# Mutations in a minibinder against a gamma-glutamylcyclotransferase family protein

The target was a gamma-glutamylcyclotransferase family protein from Eubacteriales.

Target sequence: MKLYIAYGSNLNVEQMKHRCPTAKLVGTGTLENCILDFRCMSSLAFATIHSKVGHYVPVAYWEIDRTAEYTLDVYEGYPRLYDKQLLPITKDGKTQKAIIYVMNELATPGLPSRSYVQTIYKGYLDLGLNVKDLEKICENCGFSLRDML

Starting binder sequence: RRSRLSEEDRRDRIDAIERIIRDYKRQVRRRSDSEDSRRNRRRLRRLEAALKRFKRNGESALDEFLEVFREAFGVPA

Backbone model:
Amino acid sequence: MKLYIAYGSNLNVEQMKHRCPTAKLVGTGTLENCILDFRCMSSLAFATIHSKVGHYVPVAYWEIDRTAEYTLDVYEGYPRLYDKQLLPITKDGKTQKAIIYVMNELATPGLPSRSYVQTIYKGYLDLGLNVKDLEKICENCGFSLRDML
Amino acid sequence: RRSRLSEEDRRDRIDAIERIIRDYKRQVRRRSDSEDSRRNRRRLRRLEAALKRFKRNGESALDEFLEVFREAFGVPA
């Protein structure tokens, strides 16, 4: 069993249960010194994270088995589109490594689809994450969350 | 290509892909929009052909499968 960090559409509990039925939500938190934006991979933009001191990104932690990891690898286009990294996280004085997918190359900023943003927004609601954080992410990327909902 | 799969890992990846394709087939059947339906059937045929090659050839055909999958589903993060 491994930990997986979701920061985008896999915050959506319905989507994650559909994709990875064996996955278990084990908590939420933030990634410190990171920022989320949307970058073009083709005609549409998708979420990724970058280092940025003093910023944070809301996340969910999923416990996943090997089958779920292979499923995520397919959806994320690993290793071509997203790279798979191990990030040390500390919870209650205990350090463990968690899987995170980060876009392989720096593409130009772009506008995500309406349905993609709605999926992420539903994830924030499902998990009780602060919607104002998502509003800020969208504003920093040049669009209004409200306009996408 | 950055990793080599054990035989067990390869089977598990194929099982994951087959589940995704079965679910996609179900979604394609439920949609009645004729234009989306025709495009989705082409995508499905390409996915199944790419999966056959992956099953036959192993890791060397993974990049091809992922490219076909990306075209069909996009990459959700």

All structures and changes in binding reported here were computed, not measured.

## Round 1: F69L

F69L was a probable impairment of binding relative to the starting design, the initial running best. In the binder's third helix, F69 had rested against target V74 and Y75. Leucine may have covered this hydrophobic patch less fully, although the variant could not be placed reliably on the target.

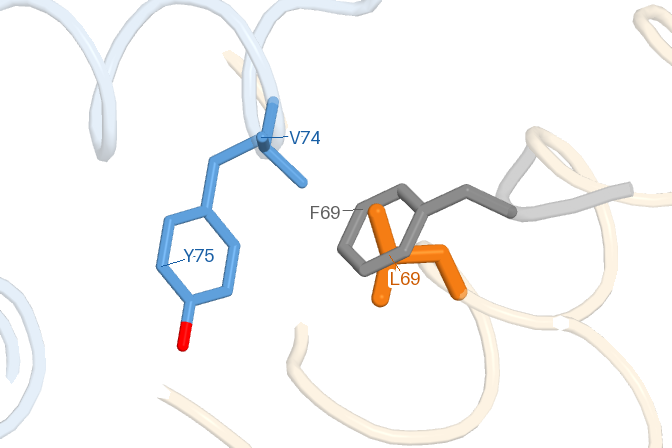
F69L beside target V74 and Y75, with the old side chain gray, the new one orange and target residues blue. In every panel, a dashed line is a polar contact in that particular model; the text counts only contacts that most of the models share.

## Round 2: R19G/P76A

With R19G/P76A, predicted binding dropped sharply. Binder R19, in the first helix, had hydrogen-bonded to target T71, while P76, in the C-terminal tail, had grazed target S9, F46, Y75, E76 and Y116. Both mutations should increase backbone flexibility, and glycine also removes the hydrogen-bonding side chain. The variant's pose was uncertain, and neither mutation could be singled out.

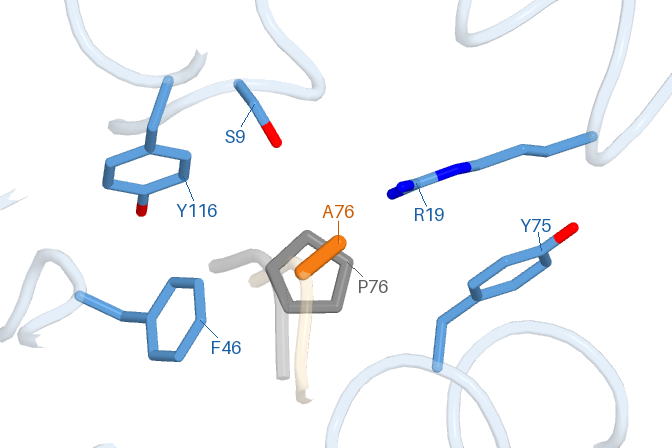
P76A with target S9, R19, F46, Y75 and Y116.

## Round 3: F65V

F65V greatly lowered the modelled affinity. Binder F65, in the third helix, had only brushed target V74, so direct contact hardly explained the loss. The ring may instead have supported the binder's own helical packing, but no dependable pose emerged to test this inference.

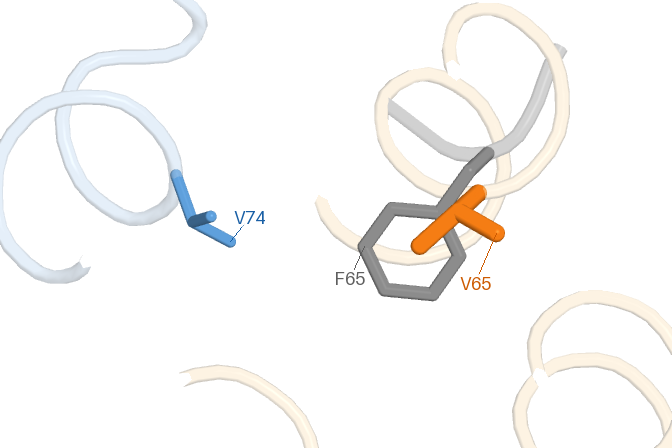
F65V near target V74.

## Round 4: R1K/F65I

R1K/F65I behaved as a compromised binder in the predictions, again without a reliable pose. The mutation at the binder's N-terminus kept the charge of a residue with no stable target contact. Suspicion therefore fell on F65I, which, like F65V, replaced a ring with a smaller, β-branched side chain, although it was not tested alone.

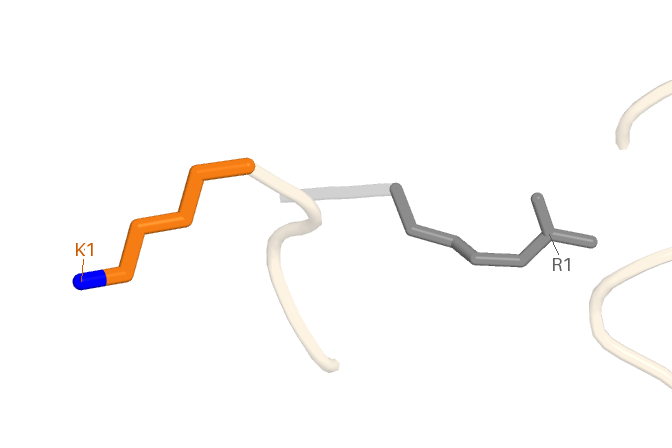
R1K, with the variant laid onto the earlier design's pose and no target residue close enough to draw.

## Round 5: R13H/A16S

R13H/A16S was probably neutral for binding. In the binder's first helix, R13 had only skimmed target Y70 and D73, whereas histidine lay against both, reached V74 and hydrogen-bonded to D73. Serine kept A16's contact with target Y70 but not T71, which binder I20 also released. The binder's N-terminus gained contacts with target Y78 and P79 but brought its R2 near the like-charged target R80. Gains and losses may have cancelled, and the starting design was retained.

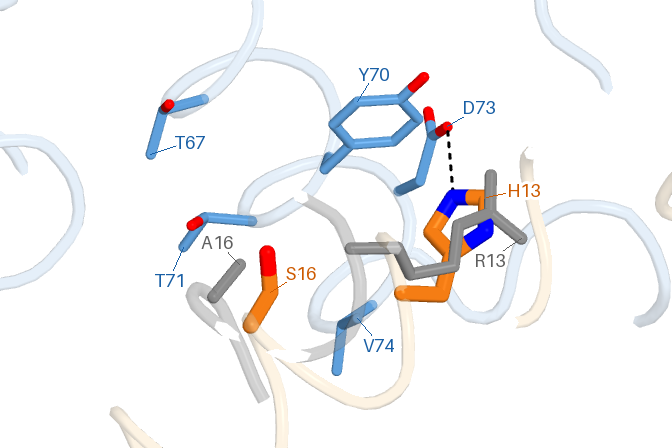
R13H/A16S with target T67, Y70, T71, D73 and V74.

## Round 6: R13E/R70Y

Predicted binding fell with R13E/R70Y. Glutamate at binder position 13 could have been repelled by target D73, and tyrosine in the third helix replaced a flexible arginine that had lain against target L81. With no trustworthy pose, both explanations remained conjectural.

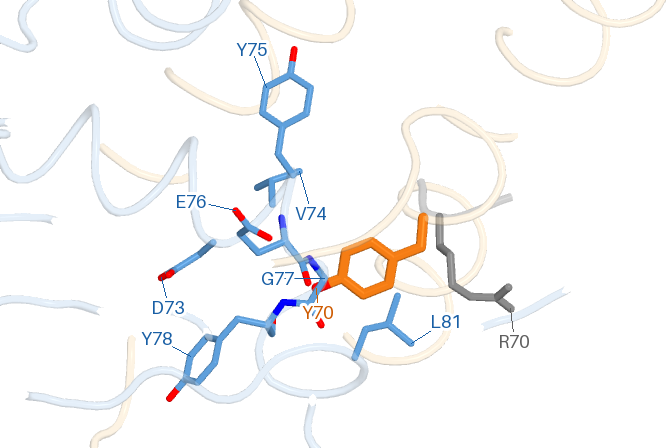
R70Y, with the variant laid onto the earlier design's pose, near target D73, V74, Y75, E76, G77, Y78 and L81.

## Round 7: R2L/V75N

R2L/V75N raised the modelled affinity and became the running best. Binder position 2 made no lasting target contact before or after. In the tail, V75 had merely grazed target F46 and Y75, but N75 hydrogen-bonded to target Q15, bonded through its backbone to S9 and R19, and packed against S9 and Y116. Binder P76 added a backbone bond to target S9, while binder D9 lost its hydrogen bond to target Y70. An amide plausibly suited this polar site better than valine, though its contribution was not isolated.

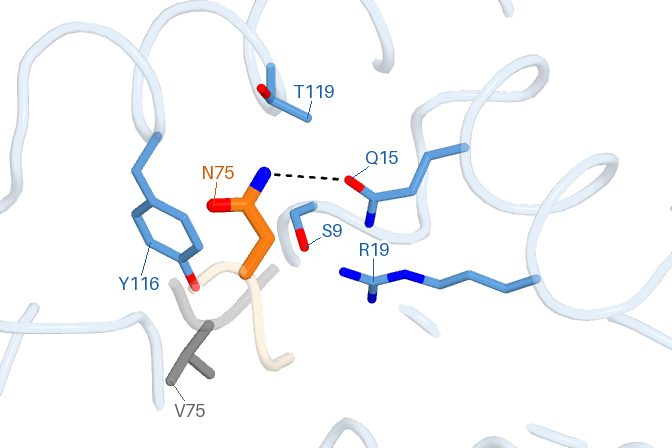
V75N, with the old binder laid onto the new pose, among target S9, Q15, R19, Y116 and T119.

## Round 8: S3K

S3K was predicted to be a greatly improved binder and was carried forward. Serine, in the binder's N-terminal loop, had scarcely reached target P79. Lysine lay against target P79 and D83 and formed a salt bridge with D83, suggesting that both its length and its charge mattered. At the other end of the binder, the G74 backbone gained a hydrogen bond to target R19.

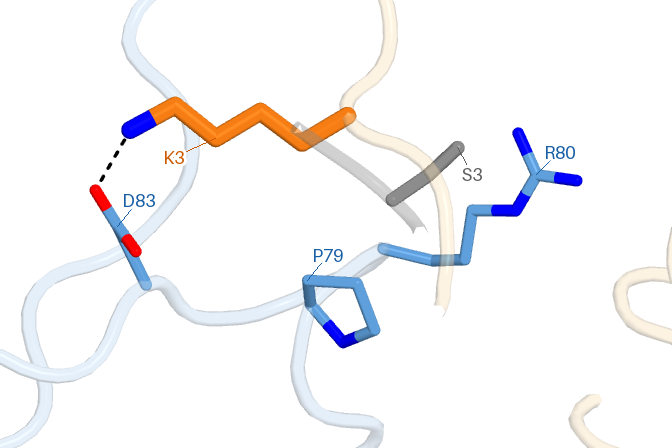
S3K with target P79, R80 and D83.

## Round 9: R31N

R31N probably left binding unchanged and was not adopted. Neither side chain at this binder loop position made steady contact with the target, consistent with a charge that was dispensable.

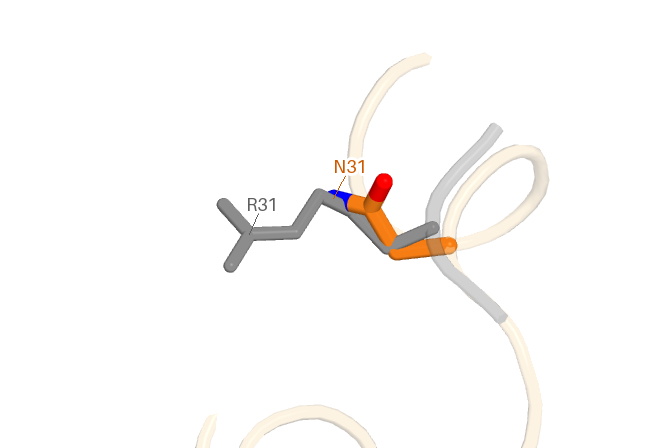
R31N, with no target residue close enough to draw.

## Round 10: K3L/A77I

With K3L/A77I, computed binding fell steeply. Leucine still touched target P79 but gave up the salt bridge to D83. At the binder's C-terminus, isoleucine kept alanine's packing against target Y7 and Y82 and added contacts with E76 and Y116, but lost A47 and the backbone bond to G8. Contacts with target R19, G77 and Y78 also lapsed elsewhere. Given round 8, the missing lysine was a likely contributor, though the bulkier terminus could also have been responsible.

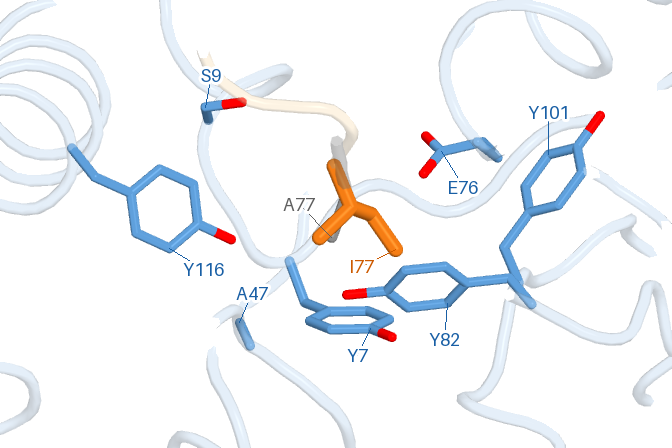
A77I among target Y7, S9, A47, E76, Y82, Y101 and Y116.

## Round 11: G74Y

G74Y lowered the predicted affinity substantially. The tyrosine, in the binder's tail, reached target L44, but glycine's backbone hydrogen bond to target R19 disappeared. Binder P76 and A77 lost contact with target L81 and A47, respectively, although binder K3 gained a backbone bond to target R80. The large ring may have disturbed the seating of the tail.

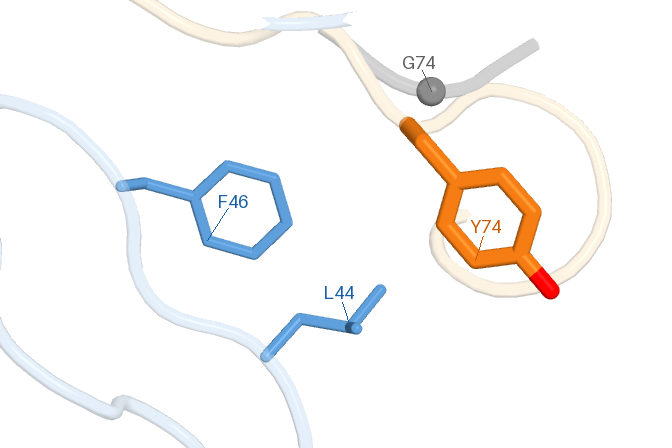
G74Y with target L44 and F46.

## Round 12: L62I/A77G

L62I/A77G emerged from the modelling as a weaker binder. Position 62, in the binder's third helix, packed against target R80 with either side chain. The terminal glycine still made backbone hydrogen bonds to the target, but lacked alanine's packing against Y7, A47 and Y82. Losing the methyl group was thus the more visible, though unproven, cause.

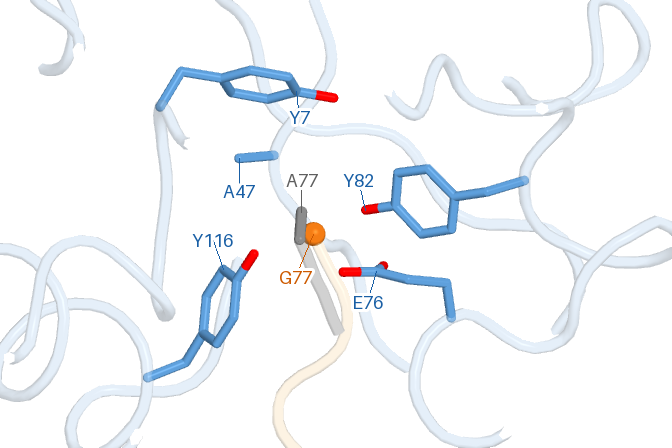
A77G among target Y7, A47, E76, Y82 and Y116.

## Round 13: I17V

I17V was a probable impairment, and a large one. Both side chains, in the binder's first helix, rested against target V74, and the only contact lost was between binder R13 and target Y78. The contacts did not account for so large an effect.

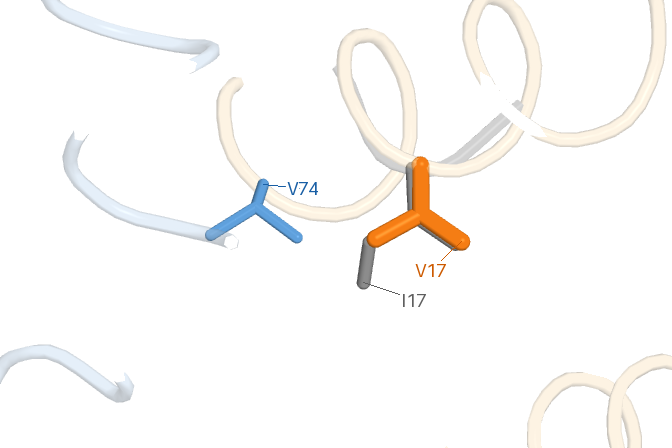
I17V beside target V74.

## Round 14: E59R

Predicted binding dropped markedly with E59R. Binder E59, in the third helix, had formed a salt bridge with target R80, which the new arginine hardly touched. Replacing attraction with repulsion offered a straightforward explanation. Binder K3, I20 and G74 also lost contacts with target D83, T71 and R19, respectively, suggesting a wider disturbance.

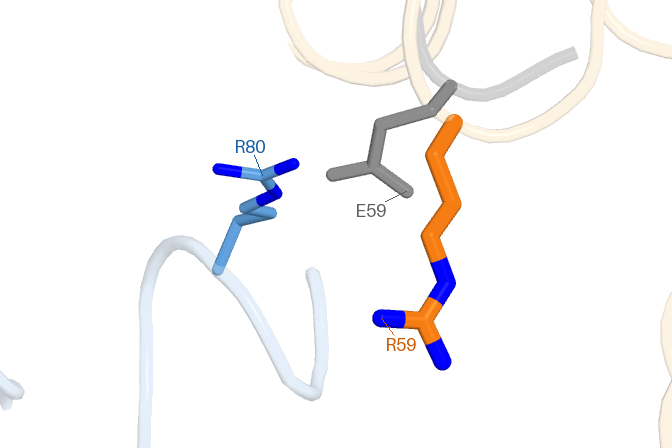
E59R near target R80.

## Round 15: R13Y/L66I

R13Y/L66I increased the computed affinity and became the running best. Like the arginine in the running best, binder Y13 packed against target D73 and V74 and hydrogen-bonded to the Y78 backbone, although it did not pack against Y78 itself. I66, in the third helix, preserved leucine's contacts with target G77 and R80. The gains lay elsewhere: binder L5 met target Y78, while binder K3 and D9 hydrogen-bonded to target R80 and Y70, respectively. The pair may have settled the binder's N-terminal region more closely against the target.

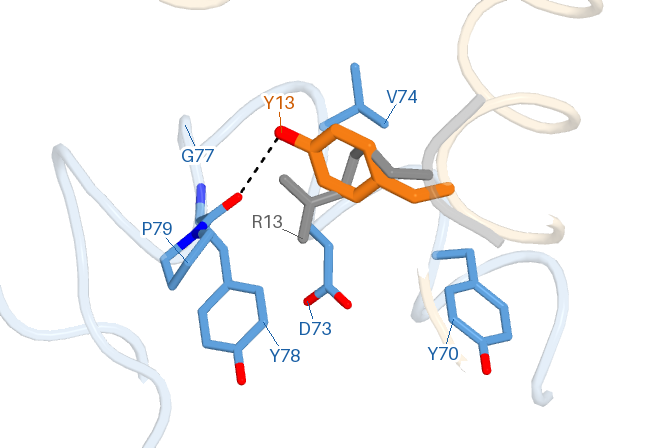
R13Y with target Y70, D73, V74, G77, Y78 and P79.

## Round 16: D12P/G74P

D12P/G74P behaved as an improved binder in the model and was carried forward. In the binder's first helix, P12 kept aspartate's packing against target Y70 without its hydrogen bond. In the tail, G74 had by then only grazed target R19, and proline lightly touched F46 and Y116 instead. Binder R70 gained contact with target L81 and a hydrogen bond to the Y75 backbone, while binder E67 and A77 released target S42 and A47. The prolines may have favored the bound shape by restricting the backbone, but their effects were not separated.

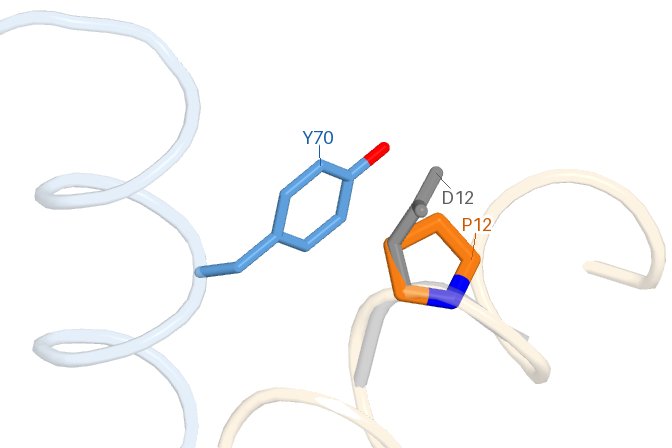
D12P beside target Y70.

## Round 17: L51F/E59N

L51F/E59N probably weakened binding. Position 51, in the binder's second helix, had no steady target contact in either form. Neutral N59 lost the salt bridge to target R80, and binder K3 let go of both target R80 and D83. New contacts from binder Y13 and P76 apparently did not compensate. Together with round 14, this suggested a need for negative charge at position 59.

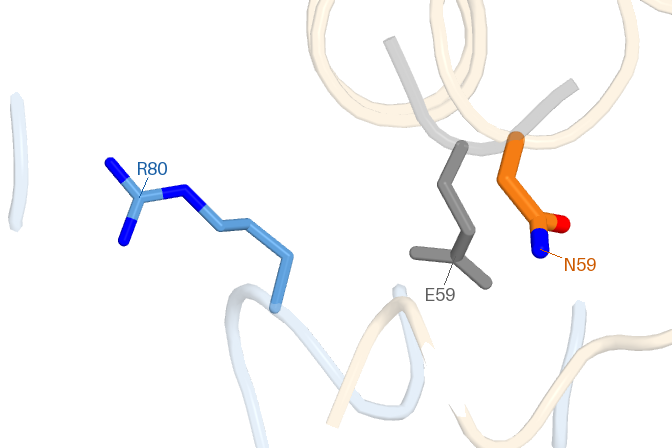
E59N near target R80.

## Round 18: R4T/I17A

With R4T/I17A, predicted binding held steady, and the running best was retained. Binder position 4 remained marginal, with threonine brushing target R80 as well as P79. A17 still touched target V74, which binder F65 now also packed against, and binder K3 and P74 gained packing against target P79 and F46. Binder D9 lost its salt bridge to target R66, and binder R70 its bond to target Y75. Alanine's tolerance here, albeit in a different background, argued against blaming the I17V result on size alone.

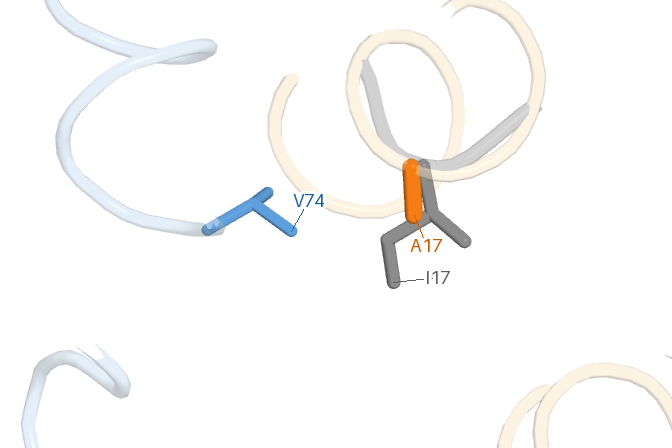
I17A beside target V74.

## Round 19: D9Q/F69M

D9Q/F69M severely lowered the modelled affinity. In the binder's first helix, glutamine kept neither D9's salt bridge to target R66 nor its hydrogen bond and packing with Y70. Methionine only grazed target V74, whereas F69 had covered both V74 and Y75. Binder K3 also disengaged from target R80 and D83, despite gains at binder Y13 and P74. Either mutation could have contributed, and the second echoed round 1.

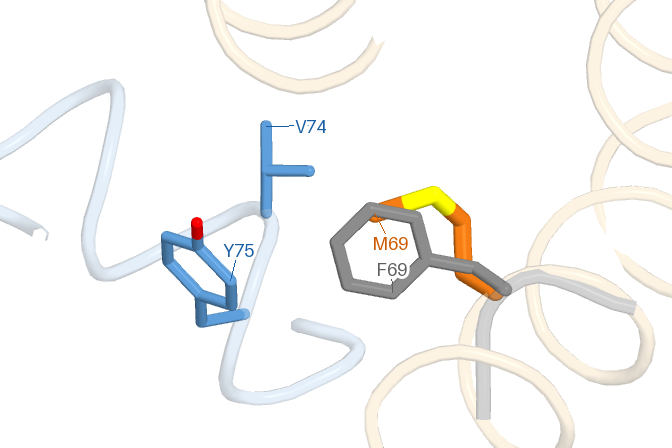
F69M with target V74 and Y75.

## The resulting design and the target's preferences

The best design overall came from round 16 and combined R2L/S3K/D12P/R13Y/L66I/G74P/V75N. It was predicted to bind far better than the starting design, with a confidently modelled interface.

Final binder sequence: RLKRLSEEDRRPYIDAIERIIRDYKRQVRRRSDSEDSRRNRRRLRRLEAALKRFKRNGESALDEFIEVFREAFPNPA

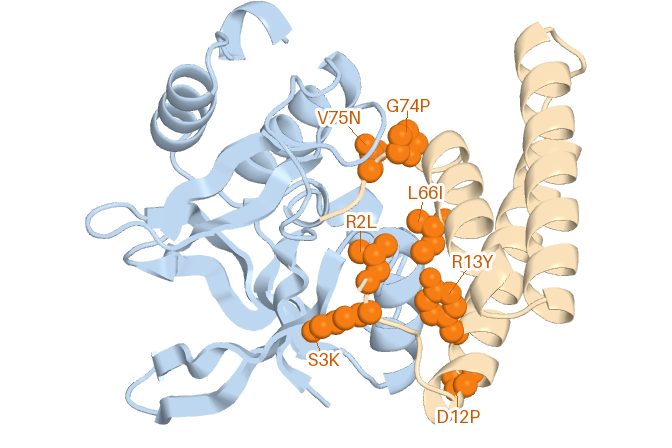
The final complex, with the target pale blue, the binder pale orange and side chains that differ from the start shown as orange spheres.

The predictions favored complementary charges around a hydrophobic center. The clearest evidence supported lysine at binder position 3, facing target D83, and glutamate at 59, facing target R80, which binder D63 also engaged. Aspartate at 9, facing target R66 and Y70, had less direct support. At the center, target V74 and Y75 favored phenylalanine at binder position 69, accompanied by I20 and supported by F65. Tyrosine at 13 and isoleucine at 66, introduced together, fitted along target residues 73–80.

The binder's tail was favored with asparagine at 75, near target S9, Q15 and R19, and a small alanine at 77, against target Y7 and Y82. Proline at 74 and 76 accompanied the best predictions, as did proline at 12, although none was tested alone.

The predictions argued against removing or reversing the paired charges, replacing F65 or F69 with aliphatic residues, introducing valine at 17, or placing a bulky ring at 74.